# Substitutions in a minibinder against a ParB/Sulfiredoxin domain-containing protein

The target is a ParB/Sulfiredoxin domain-containing protein from Bacteroidota.

Target sequence: MNVLDKTNILNTIANKQAELRSTHKKLSLPLINRLYKKMARGIKFDAIKVCDSLIIDGHHRYISSLLADVDLETLKSPKTSATIAYDWTEVDFVAEDWDTEDDILHWNHLDAQSNILALEELLELTR

Starting binder: VPLTRQEILERRKAEVERMMAETWGRYYAAAGANPGANPVPYFREARSLKEEWHNLKTQLEELAQ

Predicted structure:
Amino acid sequence: MNVLDKTNILNTIANKQAELRSTHKKLSLPLINRLYKKMARGIKFDAIKVCDSLIIDGHHRYISSLLADVDLETLKSPKTSATIAYDWTEVDFVAEDWDTEDDILHWNHLDAQSNILALEELLELTR
Amino acid sequence: VPLTRQEILERRKAEVERMMAETWGRYYAAAGANPGANPVPYFREARSLKEEWHNLKTQLEELAQ
């Protein structure tokens, strides 16, 4: 497996001329990598939430979709008083995994179900 | 007097923590319930709230430096 890092992500954002900006200052690289692997094998995910050009929810899915060269749908969602915009260069892509082993298992079940796959099929695709 | 940045973040983080507790409660109620309940939207909402919680925590830690 190639190492996913901030440089790869920023190059991808620039190459795709991605227009949405972050409202989160940290993102988890292991989480992005798992979503990327699923998207690269055709697994579909829910729309992200956007206000104007700001991602309100779905930051990891957005980055993973750029890496996997797939489109995600967007839905409108409001900002809060705590919302701050960040350029992707300001975002810290951390090595910390925000999902536990139980979270990963749970997401695999739901992702398989929502894509009409047996769990074993999803696991085989993302091995 | 306007709220400070720290007060805005603390209030939102407390609100997110309350919403997480409520949403997990609804998730478990739906997951253990009769055949008509669908717990998936509550799980997805709780996950979104957890990610926002991480961001608020990060911003508060940076202000404390």

Every structure and effect reported here comes from a model's prediction of the interface, not from measurement.

## L9V

The short version for L9V: likely better binding. In binder helix 1, L9 grazes target A82, while the smaller valine makes no lasting contact. The benefit may be indirect: binder Q59 gains contacts with target A82 and I84, although binder K50 loses its salt bridge to target D103. This mutant becomes the parent.

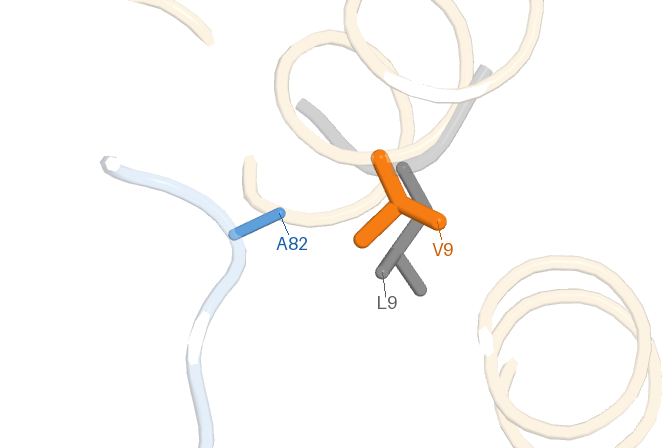
L9V near target A82, with the old side chain gray, the new one orange and target residues blue. Dashes in these pictures mark polar contacts in a single prediction; the discussion ignores those that don't recur across predictions.

## R12L

R12L reads as a large loss for predicted binding. The helix 1 arginine rests against target T80 and A82; leucine holds neither. The binder shifts, and its R5 loses hydrogen bonds to the target backbone at S81 and A82. Position 12 may need a polar side chain. The parent stays.

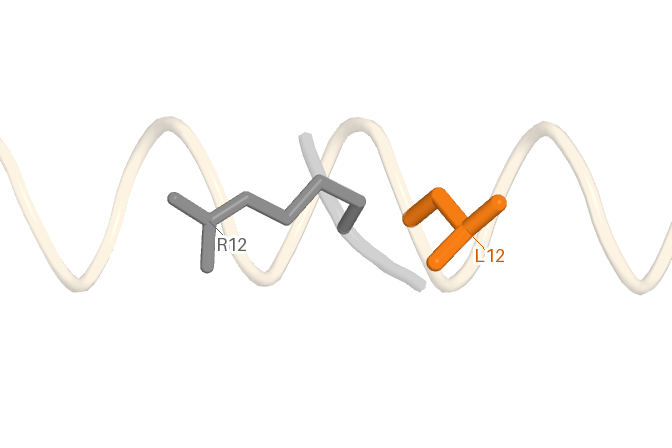
R12L, with the old binder laid onto the new pose and no target residue near enough to draw.

## R12E

In this binder, R12E leaves predicted binding about the same. Glutamate lies against target T80 and A82 as arginine does, suggesting that length and polarity matter more here than the sign of the charge. The parent keeps R12.

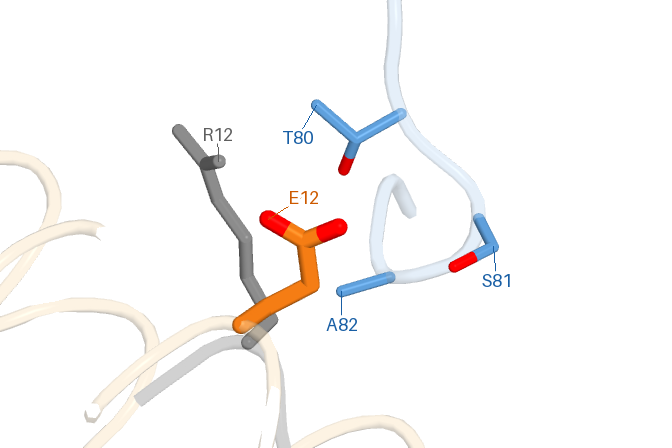
R12E beside target T80, S81 and A82.

## E52Y, N55S and T58D

For E52Y, N55S and T58D together, the model expects binding to fall sharply. Along helix 2, Y52 trades a faint contact with target H24 for a hydrogen bond to target T80. S55 keeps the bond to the target's T23 backbone and adds one to H24, but loses the one to K25. D58 gives up target K25 and forms a salt bridge with neighboring K26. Weaker contact with K25 may matter, but no substitution is isolated. None is kept.

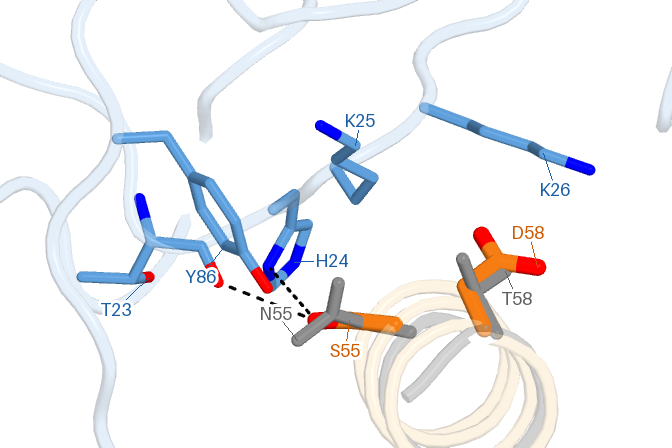
N55S and T58D with target T23, H24, K25, K26 and Y86.

## R47L

The short version for R47L: likely worse binding. Leucine preserves this helix 2 position's contact with target W107 but cannot replace arginine's salt bridge to target D99. The cost could reflect the missing charge pair or an awkward fit of the branched side chain. The parent is unchanged.

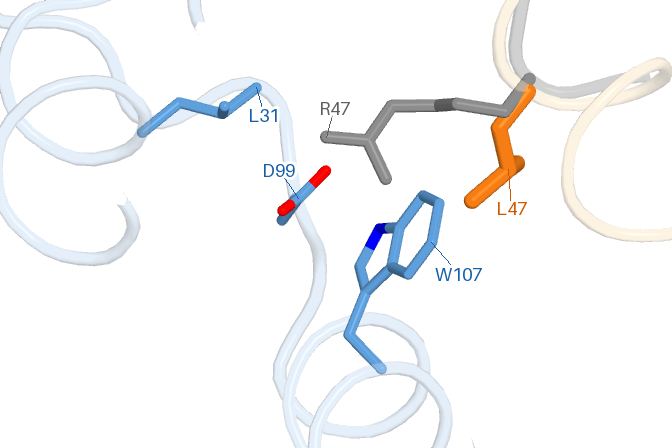
R47L with target L31, D99 and W107.

## V1G, P39L and H54R

As modelled, V1G, P39L and H54R together are a gain for binding. Binder positions 1, in a loop, and 39, in helix 2, have no stable target contact before or after. H54 only brushes target W98, whereas the longer arginine settles against it. Arginine suits aromatic surfaces and may explain the gain, though it is not tested alone. All three enter the parent.

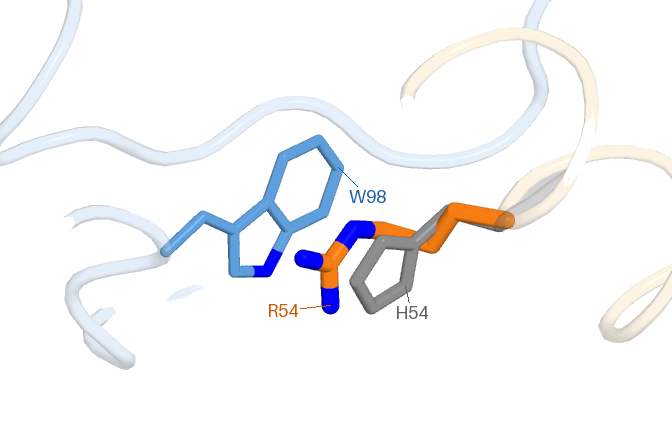
H54R beside target W98.

## I8S, S48D and Q59I

In this binder, combining I8S, S48D and Q59I hardly alters predicted binding. The smaller S8 keeps target S81 but loses A82. D48 replaces a hydrogen bond to target D57 with a like-charge approach, perhaps offset by a new salt bridge to target R61. I59 still meets target I84 but cannot hydrogen-bond to the A82 backbone. The parent stays.

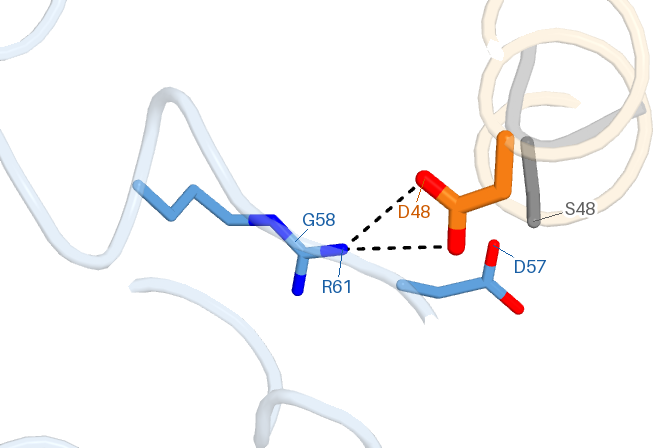
S48D with target D57, G58 and R61.

## R44G

For R44G, the model expects binding to hold. The helix 2 arginine lies against target W107, while glycine only skims target L110. Binder W24, V40 and A46 gain contacts with target H106, Q113 and W107, respectively, which may compensate. R44 is retained.

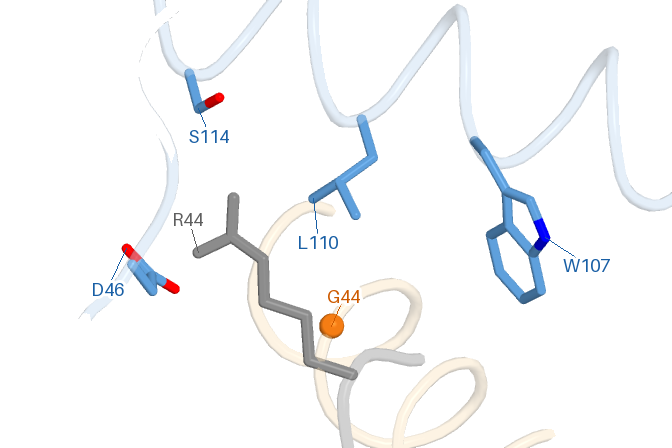
R44G with target D46, W107, L110 and S114.

## Q59S

The short version for Q59S: likely no change in binding. Glutamine bonds to the target's A82 backbone and touches I84; the shorter serine just grazes target Y86. The glutamine contacts therefore seem dispensable. The parent keeps Q59.

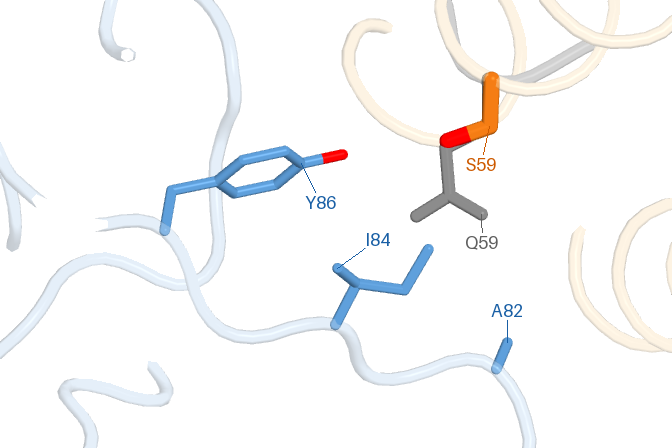
Q59S with target A82, I84 and Y86.

## I8Y, N55Y and Q59W

I8Y, N55Y and Q59W amount to a large predicted loss for binding. Y8 leaves target S81 and A82. Y55 still touches target H24 but loses the backbone bonds to T23 and K25, and W59 leans on target A82 without glutamine's hydrogen bond. The binder moves, perhaps because these bulky rings cannot all fit the original arrangement. The mutant is set aside.

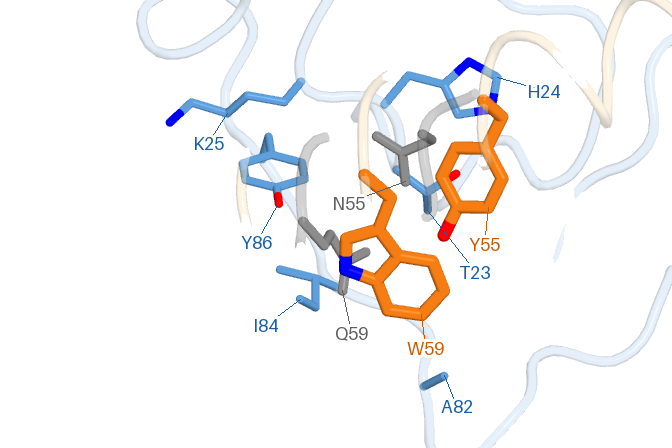
N55Y and Q59W with target T23, H24, K25, A82, I84 and Y86.

## R5L, R44L and E52K

In this binder, R5L, R44L and E52K greatly reduce predicted binding. In helix 1, L5 loses arginine's hold on target S81, A82 and I84. L44 moves from target W107 to D46 and L110, and K52 drops a marginal contact with target H24. The binder repositions, and its I8 and R12 also lose contacts. Release of this part of helix 1 may contribute, but the substitutions cannot be separated. None carries forward.

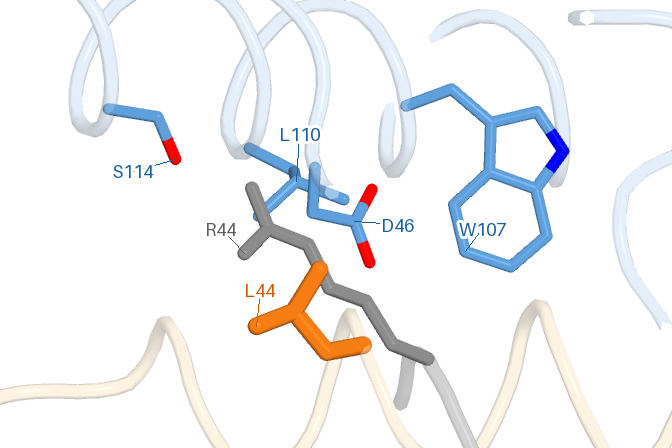
R44L with target D46, W107, L110 and S114.

## F43Y

For F43Y, binding is expected to stay level. Either ring on helix 2 nestles against target H106, W107 and L110, so the added hydroxyl appears tolerated. Binder R47 gains a salt bridge to target D103 without evident benefit. F43 stays.

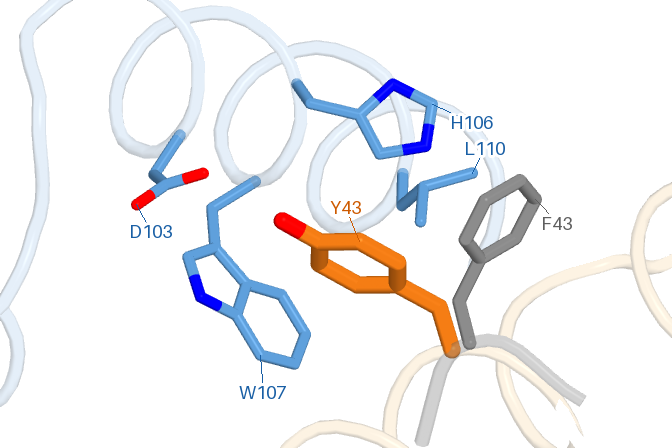
F43Y with target D103, H106, W107 and L110.

## E52L

In short, E52L likely makes no difference to binding. Glutamate and leucine both only brush target H24, consistent with a peripheral position that does not need its negative charge. The parent is unchanged.

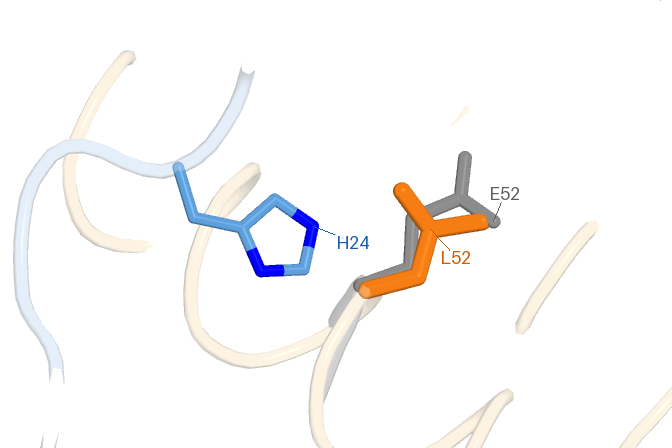
E52L beside target H24.

## I8V and S48Y

As modelled, I8V with S48Y is a non-event for binding. Valine, slightly smaller than isoleucine, preserves contact with target S81 and A82. Y48 rests against target D57 in place of serine's hydrogen bond, suggesting room for a larger side chain. Neither is kept.

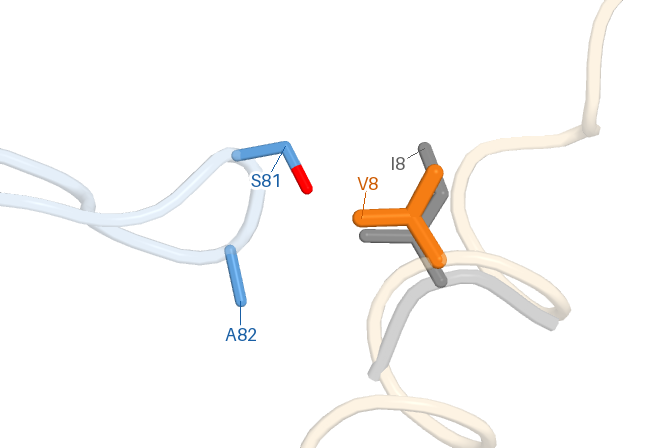
I8V with target S81 and A82.

## R5T and Q59F

In this binder, R5T with Q59F does not appreciably alter predicted binding. T5 loses arginine's contacts with target S81, A82 and I84. F59 keeps a nonpolar contact with target I84 but lacks the A82 backbone bond. The contacts do not explain why these losses cost so little. The parent stays.

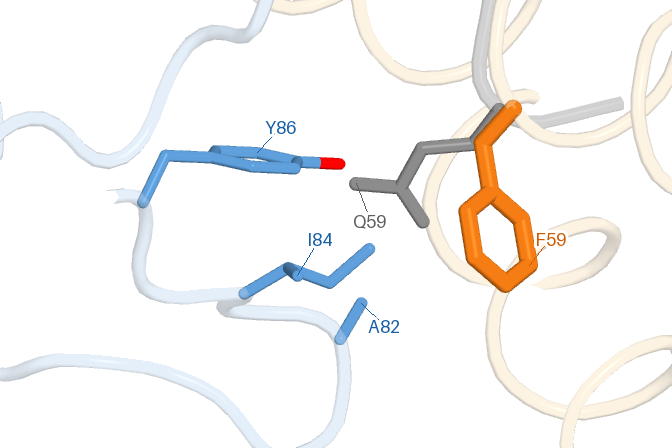
Q59F with target A82, I84 and Y86.

## V40M and R47A

For V40M with R47A, the model expects binding to rise. On helix 2, V40 touches only target L110, while the longer, flexible methionine also reaches W107. A47 stays against target W107 without the salt bridge to D99, so that bridge is not essential here. Better nonpolar coverage of the tryptophan may explain the gain, though neither substitution is tested alone. Both enter the parent.

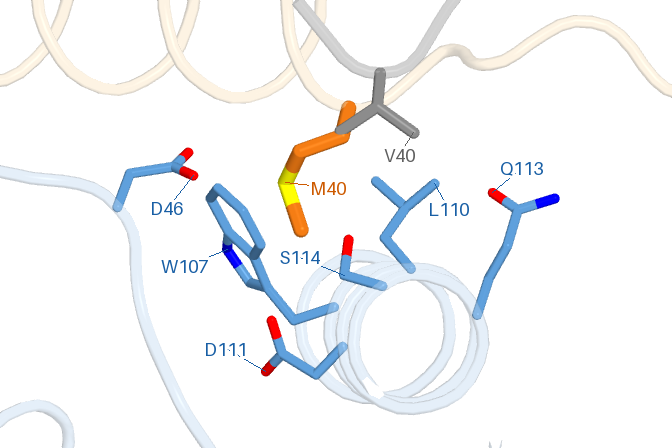
V40M with target D46, W107, L110, D111, Q113 and S114.

## F43L, R44P and E62Y

The short version for F43L, R44P and E62Y: likely much worse binding. L43 keeps target H106 but loses W107 and L110. P44 retains target W107 but loses the D46 salt bridge, and proline can distort a helix. Y62 touches target K25 without glutamate's charge pairing. Binder M40 also leaves target W107, so disrupted packing there is a plausible contributor. None is kept.

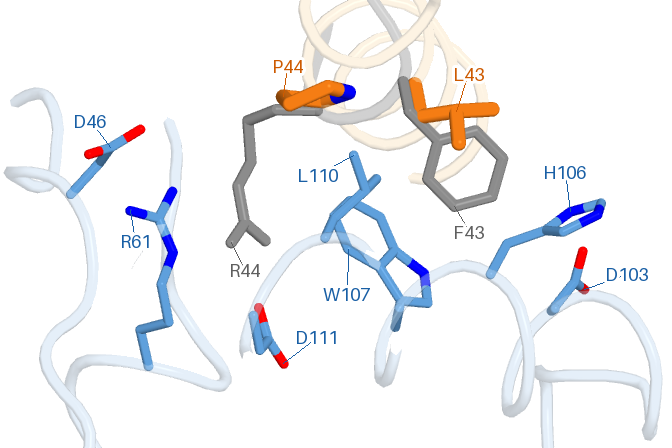
R44P and F43L with target D46, R61, H106, W107 and L110 among the residues drawn.

## R12Q and A47G

R12Q with A47G looks neutral for predicted binding. Glutamine maintains contact with target T80 and A82, again fitting a preference for long polar side chains at binder position 12. G47 loses alanine's contact with target W107 at no apparent net cost. The parent stays.

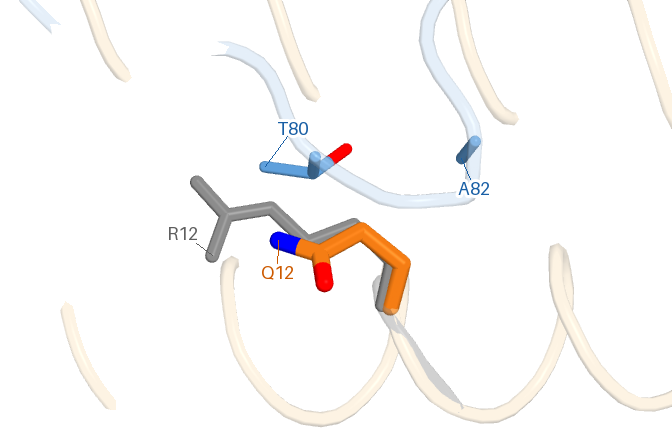
R12Q with target T80 and A82.

## The best design

The best design carries V1G, L9V, P39L, V40M, R47A and H54R, and its predicted binding is far better than that of the start.

Final sequence: GPLTRQEIVERRKAEVERMMAETWGRYYAAAGANPGANLMPYFREAASLKEEWRNLKTQLEELAQ

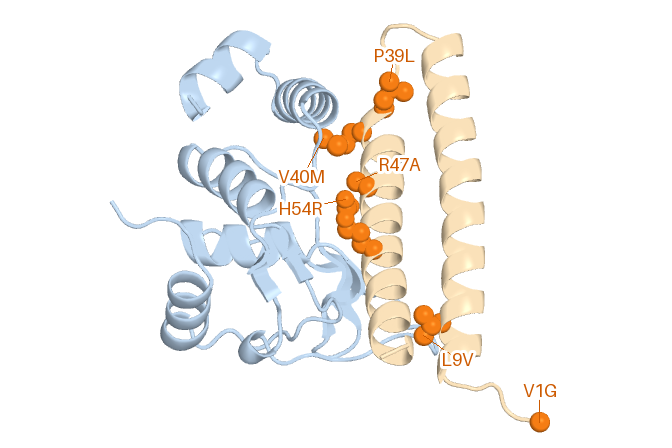
The final complex, with the target pale blue, the binder pale orange and side chains that differ from the start as orange spheres.

## What this target wants from a binder

The predictions favor covering the target's helical patch of H106, W107 and L110 with an aromatic ring at binder position 43, supported by methionine at 40 paired with alanine at 47. Further along helix 2, they favor designs with arginine at 54 against target W98 and asparagine at 55 bonding to the target's T23 and K25 backbone. Binder T58 and E62 also engage target K25. These preferences rest largely on combined substitutions.

On helix 1, the predictions favor valine over leucine at 9 and a long polar residue at 12, facing target T80 and A82. Binder positions 48, 52 and 59 appear more permissive.

The predictions argue against leucine at 12 or 47. They also disfavor the combinations that replace N55, join R5L with R44L and E52K, or remove the ring at 43 alongside proline at 44 and tyrosine at 62.